# Side-chain changes in a minibinder against a CBS domain-containing protein

This site on a CBS domain-containing protein posed a mixed chemical problem: its helices offered nonpolar side chains interspersed with arginines and glutamates, so a binder had to cover greasy surface while accommodating charge. Structures and outcomes alike were computed, and however reasonable the binding effects seem, none was measured.

Target sequence: MAVAHILRQKGAAVITVRPADSVQSIVDTLARHRIGAVVVVDEAGAIAGIVSERDVVRAMAGDLAGVASRTAGDIMTTKVVTCTPADSEADLMQMMTESRIRHLPVVANGRLAGMVSIGDVVKLRIETMEAEADQMKSYIASAG

Starting 93-residue minibinder: SPEEDYEFYKDYLQEALEILLEILEVNPENASEVLTRAEERVEELEEKVKSRGLRVFRPQVRDLQRLMKSVLQIRRQNLEEEEEEEEEEEEEE

Folding the sequences together gives this model.
Amino acid sequence: MAVAHILRQKGAAVITVRPADSVQSIVDTLARHRIGAVVVVDEAGAIAGIVSERDVVRAMAGDLAGVASRTAGDIMTTKVVTCTPADSEADLMQMMTESRIRHLPVVANGRLAGMVSIGDVVKLRIETMEAEADQMKSYIASAG
Amino acid sequence: SPEEDYEFYKDYLQEALEILLEILEVNPENASEVLTRAEERVEELEEKVKSRGLRVFRPQVRDLQRLMKSVLQIRRQNLEEEEEEEEEEEEEE
């Protein structure tokens, strides 16, 4: 299962912020963890939204002076498309292409379990294709 | 030969990965130039495959070409949406 495989490679920690967290705190979090988006969770642990680098840039472009008083809740995207651990690589690419999104929070058992980026999917696809090619090389060498 | 096709395909995979990472990591400041260069590299790879004439790995190469084009399309659309939203906000003021 592609999603489950990606989550195992990335580890169990899920990086989140709260709706009241400042834009500065979000920028620091994105930079520190070298990620392009972060999930916003409320007090109940439910997904409230997602904040991407794009959301931050839009907020700055719209009102650079006012951005200091803004929070995750003010700038987040509330229409969040999610995936499950059972989703395949093809499912992920289709969801990302159709919805024009680069990040999918993973929900398992009603809880946020992680996040998958288009970069994660691409890397997995390349690794899979390389492994298949290596196996075919083995058969070619054995047959000859 | 299948061995020569394998070596070609491994090089192709490596270059495809480099192109994909460049597209995904582009900064908004120089995105147009970076995406244009990436598109040219994808086209060059397509020509390289056509002139080479693979017997093995053809479906894999086709799938990877589609992947590169899909990722490029997503990235361009995201940047165009940002430009459109900025223009709408300015007009409302």
């Amino acid at each position: 299962m592609a999603v489950a495989h990606i989550l195992r490679q990335k580890g169990a920690a899920v990086i989140t912020v709260r709706p009241a967290d400042s834009v500065q705190s979000i920028v620091d979090t994105l930079a520190r963890h070298r990620i392009g988006a972060v999930v916003v969770v409320d007090e109940a642990g439910a997904i409230a939204g997602i904040v991407s680098e794009r959301d931050v840039v839009r907020a700055m472009a719209g009102d650079l002076a006012g951005v200091a008083s803004r929070t995750a809740g003010d700038i987040m995207t509330t229409k969040v498309v999610t995936c499950t651990p059972a989703d395949s690589e093809a499912d992920l690419m289709q969801m990302m292409t159709e919805s024009r999104i680069r990040h999918l929070p993973v929900v398992a058992n009603g809880r946020l379990a992680g996040m998958v980026s288009i970069g994660d999917v691409v890397k997995l696809r390349i690794e899979t294709m390389e492994a298949e090619a290596d196996q075919m090389k083995s058969y070619i060498a054995s047959a000859g | 030969s299948p061995e020569e096709d394998y070596e070609f395909y491994k090089d192709y995979l490596q270059e495809a990965l480099e192109i994909l990472l460049e597209i995904l990591e582009v900064n908004p400041e120089n995105a147009s130039e970076v995406l244009t260069r990436a598109e040219e590299r994808v086209e060059e790879l397509e020509e390289k495959v056509k002139s080479r004439g693979l017997r093995v790995f053809r479906p894999q190469v086709r799938d990877l070409q589609r992947l590169m084009k899909s990722v490029l399309q997503i990235r361009r659309q995201n940047l165009e949406e940002e430009e459109e939203e900025e223009e709408e906000e300015e007009e409302e003021e």

The binder met the target mainly through its helices 1 and 3. Each variant was made from the best design so far and compared with it. All mutations were in the binder, and all contact partners named below belong to the target.

1. Ser70Asp, Glu85Tyr and Glu89Ile changed helix 3, where Glu85 grazed target Arg54 and the other two had no steady partner. The predicted effect on binding was favorable, and all three were kept. Tyr85 packed on Arg58, Asp70 brushed Met93 and Thr97, and Ile89 brushed Ala61. The added packing may have outweighed a salt bridge lost between binder Glu82 and target Arg54.

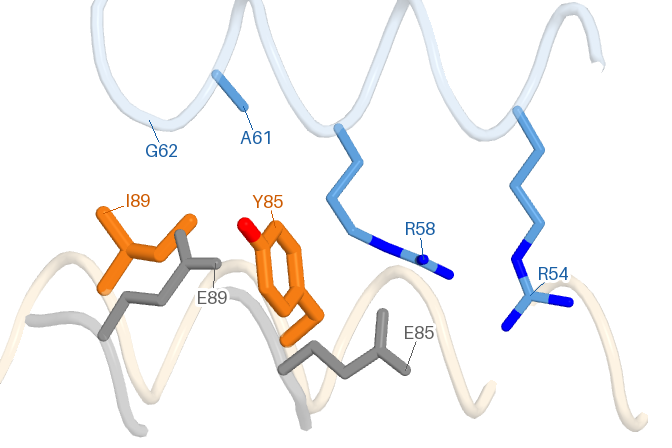
Glu85Tyr and Glu89Ile near Arg54, Arg58, Ala61 and Gly62, with old side chains gray, new ones orange and target residues blue. In every panel, a dashed line is a polar contact in that particular model; the discussion ignores those that don't recur across predictions.

2. Leu13Glu and Leu20Arg replaced helix 1 leucines that rested on target Met129 and Glu130, and on Val122, respectively. The variant was expected to fall short of the best design so far and was dropped. No reliable bound arrangement emerged, plausibly because charges had replaced nonpolar packing.

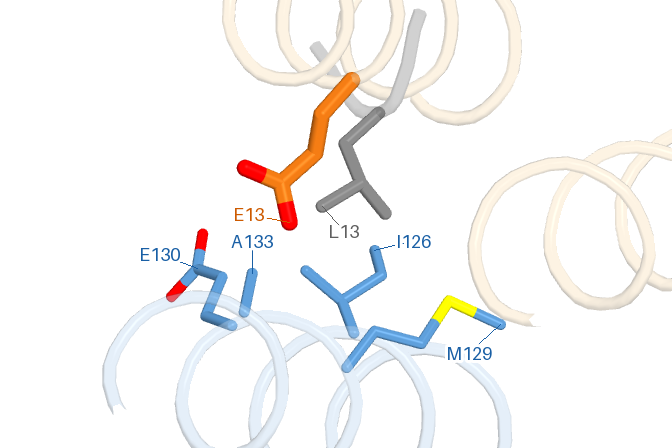
Leu13Glu near target Ile126, Met129 and Glu130.

3. Tyr6Glu, Gln77Gly and Glu81Gln altered a ring lying on target Ala133 and Lys137, a glutamine on Arg100, and a salt bridge to Arg54. Together they disfavored binding in the model and were discarded. Glu6 reached only Lys137, Gly77 scarcely met Arg100, and Gln81 packed on Arg100 instead of pairing with Arg54. Any of these losses could have mattered.

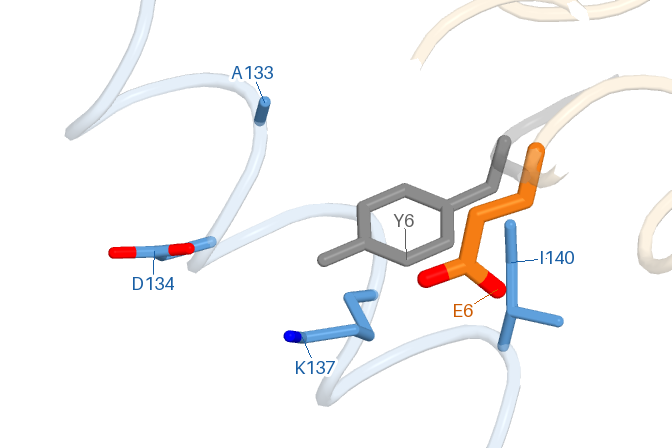
Tyr6Glu near target Ala133, Asp134 and Lys137.

4. Tyr9Lys and Leu20Asn exchanged the helix 1 residues covering target Ala133 and Val122. This variant was predicted to be a far weaker binder and was set aside. It could not be placed confidently on the target, perhaps because polar groups suited neither small hydrophobic partner.

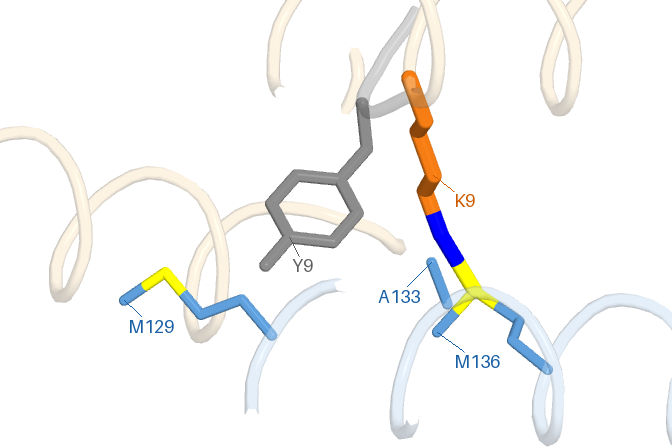
Tyr9Lys near target Met129, Ala133 and Met136.

5. Pro59Arg and Glu86Phe changed two helix 3 positions without lasting target contacts. The modelled binder gripped more tightly, and both mutations were carried forward. Arg59 formed a salt bridge with Glu132, and Phe86 packed on Ala61. Either could have helped by extending the interface with matching chemistry.

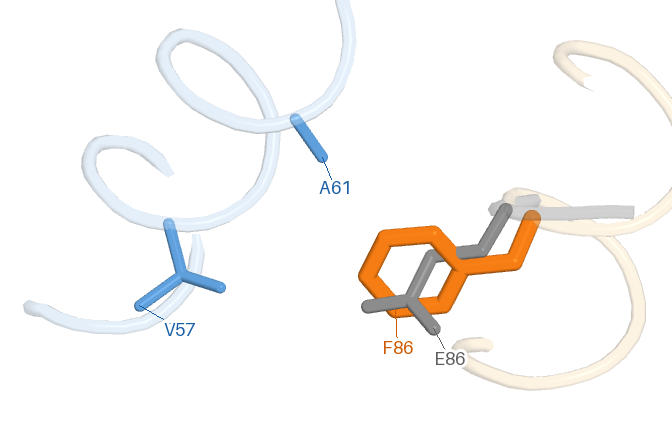
Glu86Phe near target Val57 and Ala61.

6. Leu17Lys and Asp63Glu replaced a leucine on target Ile126 and an aspartate paired with Arg125. The variant was predicted to outbind the best design so far by a wide margin and took its place. Lys17 still packed on Ile126 and added a salt bridge to Glu130, while Glu63 only grazed Arg125 and Met129. Lysine's hydrocarbon stem and charged tip offered the likelier explanation, though it was not tested alone.

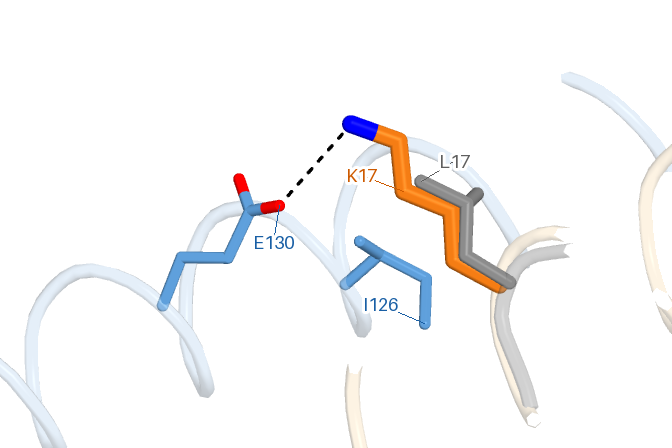
Leu17Lys near target Ile126 and Glu130.

7. Leu13Val and Leu67Lys changed the leucines lying against target Met129 and Glu130, and against Met93 and Arg125. The computed effect was strongly unfavorable, and neither was retained. With no dependable complex, the cause was uncertain: valine may have been too short, or lysine repelled by Arg125.

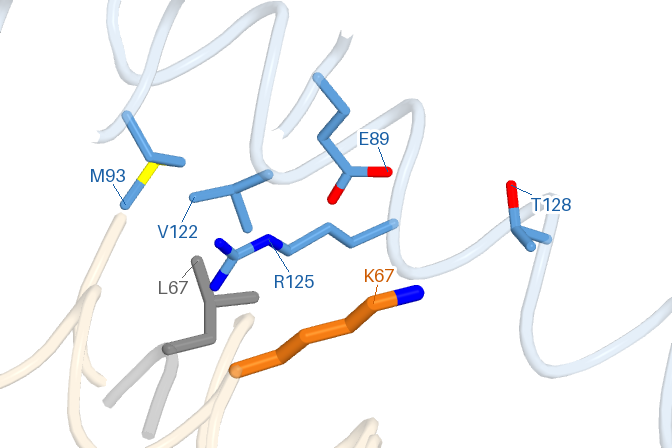
Leu67Lys near target Met93, Val122 and Arg125.

8. Leu24Ile, Asp70Glu and Glu81Lys altered a leucine on target Ile118, Gly119 and Val122, an aspartate skimming Met93, and a glutamate bridging Arg54 and Arg100. The variant was expected to trail the best design so far and went no further. Ile24 missed Ile118, Glu70 still skimmed Met93, and Lys81 lost the salt bridges. Poorer fit and a positive charge among arginines were both plausible causes.

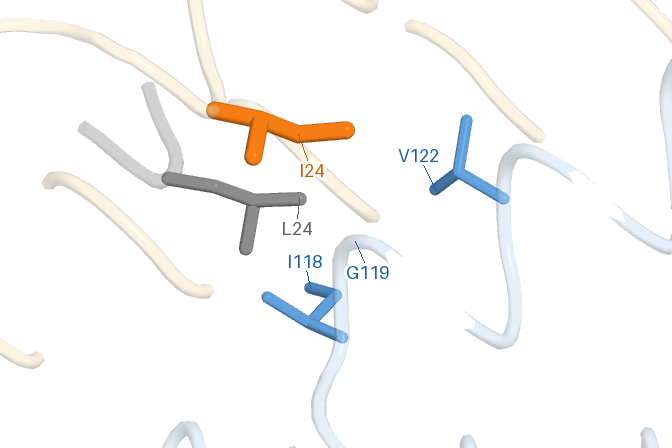
Leu24Ile near target Ile118, Gly119 and Val122.

9. Asp70Tyr and Ile89Ala replaced helix 3 residues in faint contact with target Met93 and Gly62. The pair was predicted to disfavor binding and was not kept. Tyr70 packed on Met93 and Ala89 on Ala61, so the contacts did not explain the decline.

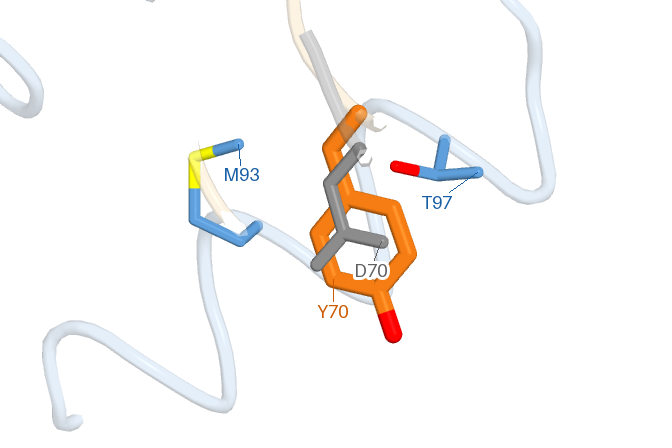
Asp70Tyr near target Met93 and Thr97.

10. Leu13Tyr and Tyr85Gln changed the leucine on target Met129 and Glu130 and the ring on Arg58. The result was a weaker predicted binder, also discarded. Gln85 still packed on Arg58. Tyr13 left Met129, packing on Ile126 and Glu130 and hydrogen-bonding to the Ile126 backbone, while binder Lys17 lost its salt bridge. The larger ring may have crowded that pairing.

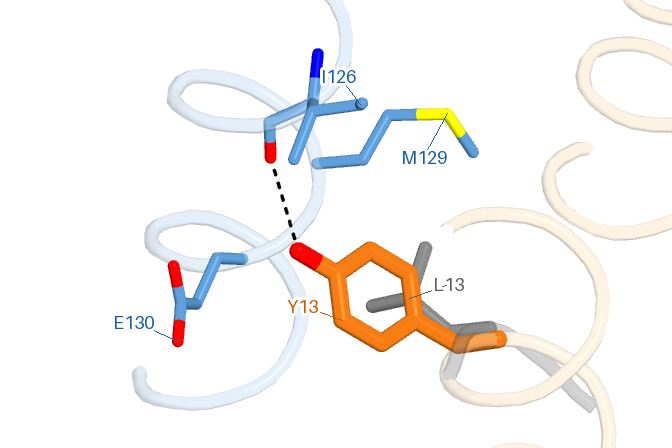
Leu13Tyr near target Ile126, Met129 and Glu130.

11. Leu13Ala and Leu20Ile replaced the leucines covering target Met129 and Glu130, and Val122 and Ile126. This form gripped far less tightly in the model and was dropped. Ala13 had no steady partner, Ile20 only brushed its neighbors, and binder Lys17 again lost its salt bridge. Hydrophobicity without leucine's reach and shape was apparently insufficient.

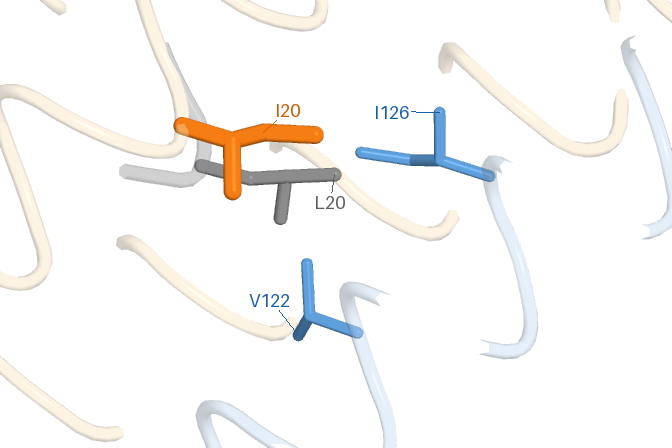
Leu20Ile near target Val122 and Ile126.

12. Pro2Asp and Ile74Val altered a proline on target Ile140 and an isoleucine on Met96, Thr97 and Ile118. The variant appeared to match the best design so far in predicted binding and was not adopted. Asp2 still touched Ile140, and Val74 gave up only Met96, suggesting some tolerance for a smaller hydrophobe.

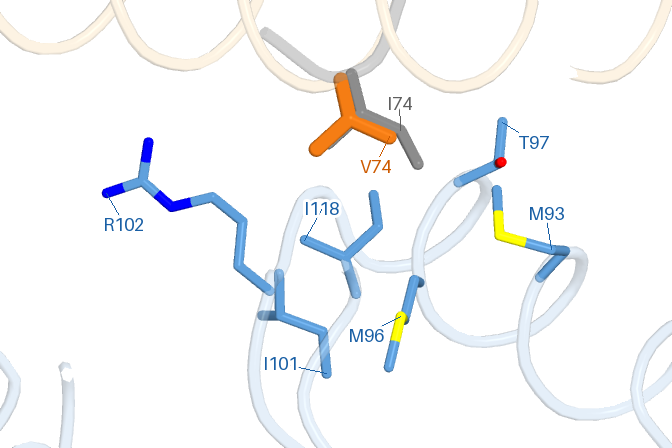
Ile74Val near target Met96, Thr97 and Ile118.

13. Leu24His, Phe57Leu and Glu81Trp changed the leucine on target Ile118, Gly119 and Val122, a loop residue on Met136 and Ile140, and the partner of Arg54 and Arg100. The predicted effect was highly unfavorable, and none was kept. His24 merely grazed Gly119, Leu57 lost Ile140, and Trp81 traded salt bridges for packing on Arg54, Val57 and Arg58. Binder Gln60 also lost its contacts, so the damage was probably spread widely.

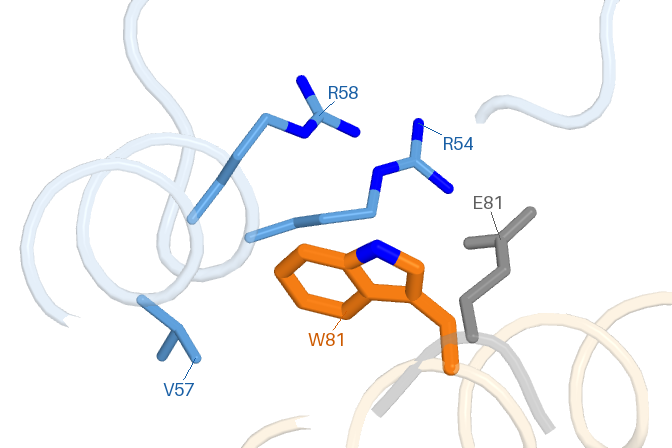
Glu81Trp near target Arg54, Val57 and Arg58, with the old binder laid onto the new pose.

14. Val71Ser and Glu81Ala replaced a helix 3 valine on target Ile118 and the glutamate between Arg54 and Arg100. The variant was expected to bind less well than the best design so far and was abandoned. Ser71 left Ile118 and Ala81 hardly reached Arg54, so lost nonpolar cover, lost charge pairing or both were likely responsible.

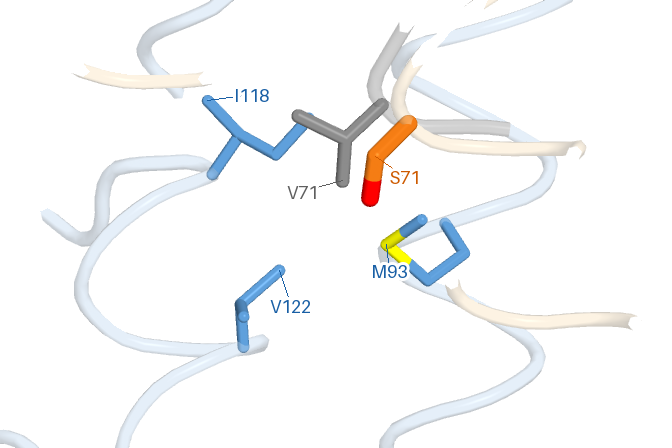
Val71Ser near target Met93, Ile118 and Val122.

15. Glu63Ser and Gln77Met changed a glutamate grazing target Arg125 and Met129 and a glutamine on Arg100. Their computed influence on binding was about neutral, and the design stayed unchanged. Ser63 hydrogen-bonded to Arg125 and Met77 packed on Arg100, seemingly adequate substitutes.

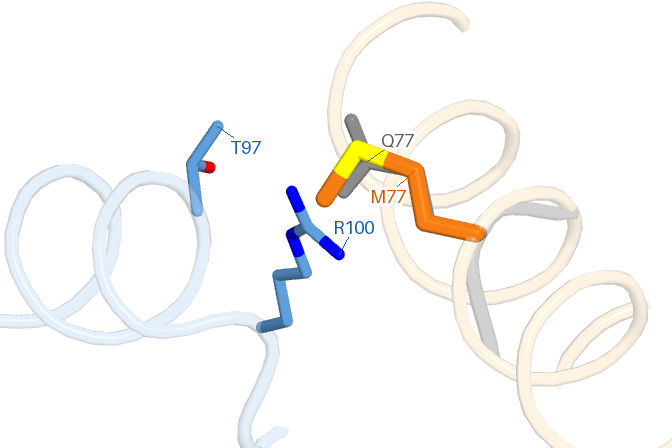
Gln77Met near target Thr97 and Arg100.

16. Glu82Ala and Tyr85Glu replaced the residues packed on target Arg54 and Arg58. The variant was predicted to be about equally effective and was not taken forward. Ala82 mostly withdrew from Arg54, but Glu85 formed salt bridges with both arginines, perhaps compensating for the lost packing.

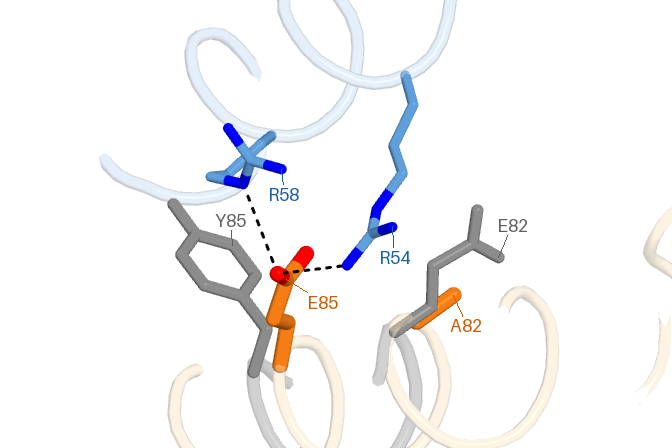
Tyr85Glu and Glu82Ala near target Arg54 and Arg58.

17. Tyr9Lys and Leu24Phe altered the tyrosine on target Ala133 and the leucine on Ile118, Gly119 and Val122. The predicted grip was much looser, and both were discarded. No trustworthy placement emerged, as in variant 4, which shared Tyr9Lys. That cast suspicion on the lysine, although phenylalanine may also have been too bulky.

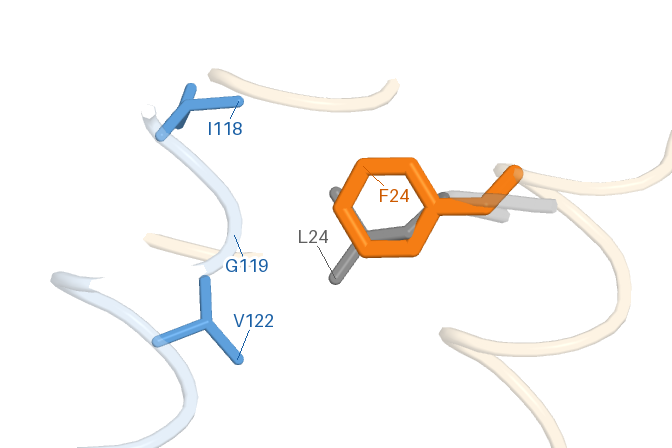
Leu24Phe near target Ile118, Gly119 and Val122.

18. Tyr6Asp, Ile74Gln and Phe86Ile changed residues packed on target Ala133 and Lys137; on Met96, Thr97 and Ile118; and on Ala61. In the model, the variant underperformed the best design so far, which stood. Asp6 lost Ala133, Ile86 had no steady contact, and Gln74 exchanged packing for hydrogen bonds to the Met96 and Ile101 backbone. Those bonds apparently did not repay the lost nonpolar contact.

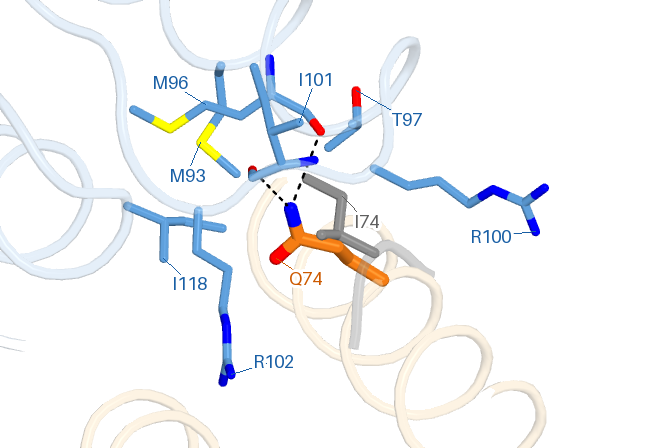
Ile74Gln near target Met96, Thr97, Ile101 and Ile118.

19. Gln73Phe and Arg75Gln replaced a glutamine skimming target Thr97 and an arginine pressed against the like-charged Arg102. The predicted effect was favorable, and both were kept. Phe73 packed on Thr97 and Arg100, and Gln75 hydrogen-bonded to Arg102. Added packing and relief of repulsion could each have contributed.

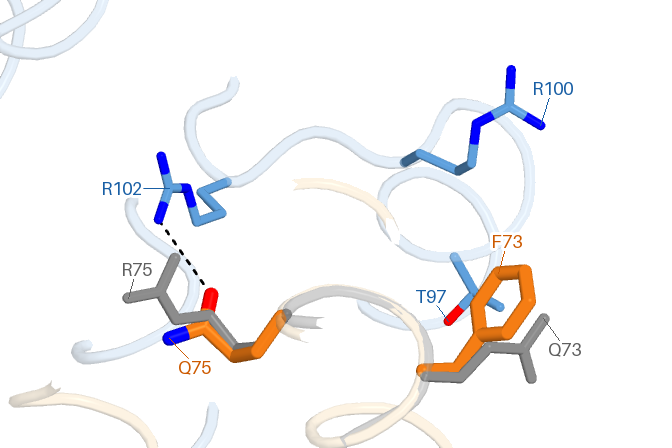
Gln73Phe and Arg75Gln near target Thr97, Arg100 and Arg102.

Variant 19 was the best overall, combining the mutations of variants 1, 5, 6 and 19. It had a confidently modelled interface and was predicted to bind far better than the starting design.

Final sequence: SPEEDYEFYKDYLQEAKEILLEILEVNPENASEVLTRAEERVEELEEKVKSRGLRVFRRQVRELQRLMKDVLFIQRQNLEEEEEYFEEIEEEE

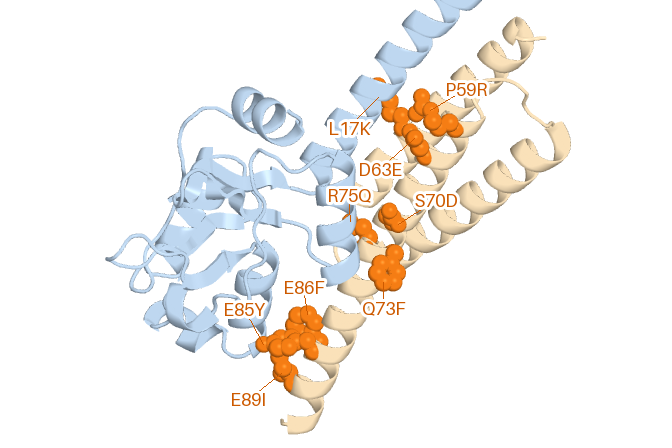
The final complex, with the target pale blue, the binder pale orange and side chains differing from the start as orange spheres.

Because mutations always came in groups, preferences at single positions remained inferences. The predictions favored a nonpolar core of binder Leu13, Leu20, Leu24 and Leu67 against target Met93, Ile118, Val122, Ile126 and Met129, supported by Val71 and by isoleucine or valine at 74. They also favored aromatic rings at binder positions 6, 9 and 57, covering target Ala133 to Ile140, and at 73 and 86, over Thr97 and Ala61.

Around this core, the predictions favored complementary side chains: binder Lys17 by target Glu130, Arg59 by Glu132, Glu81 by Arg54, and neutral Gln75 by Arg102. Binder positions 63, 77 and 85 allowed some latitude. The changes to avoid were making the core leucines polar, shorter, differently branched or aromatic, placing lysine at 9, removing the acid at 81, and pointing positive charge at the target's arginines.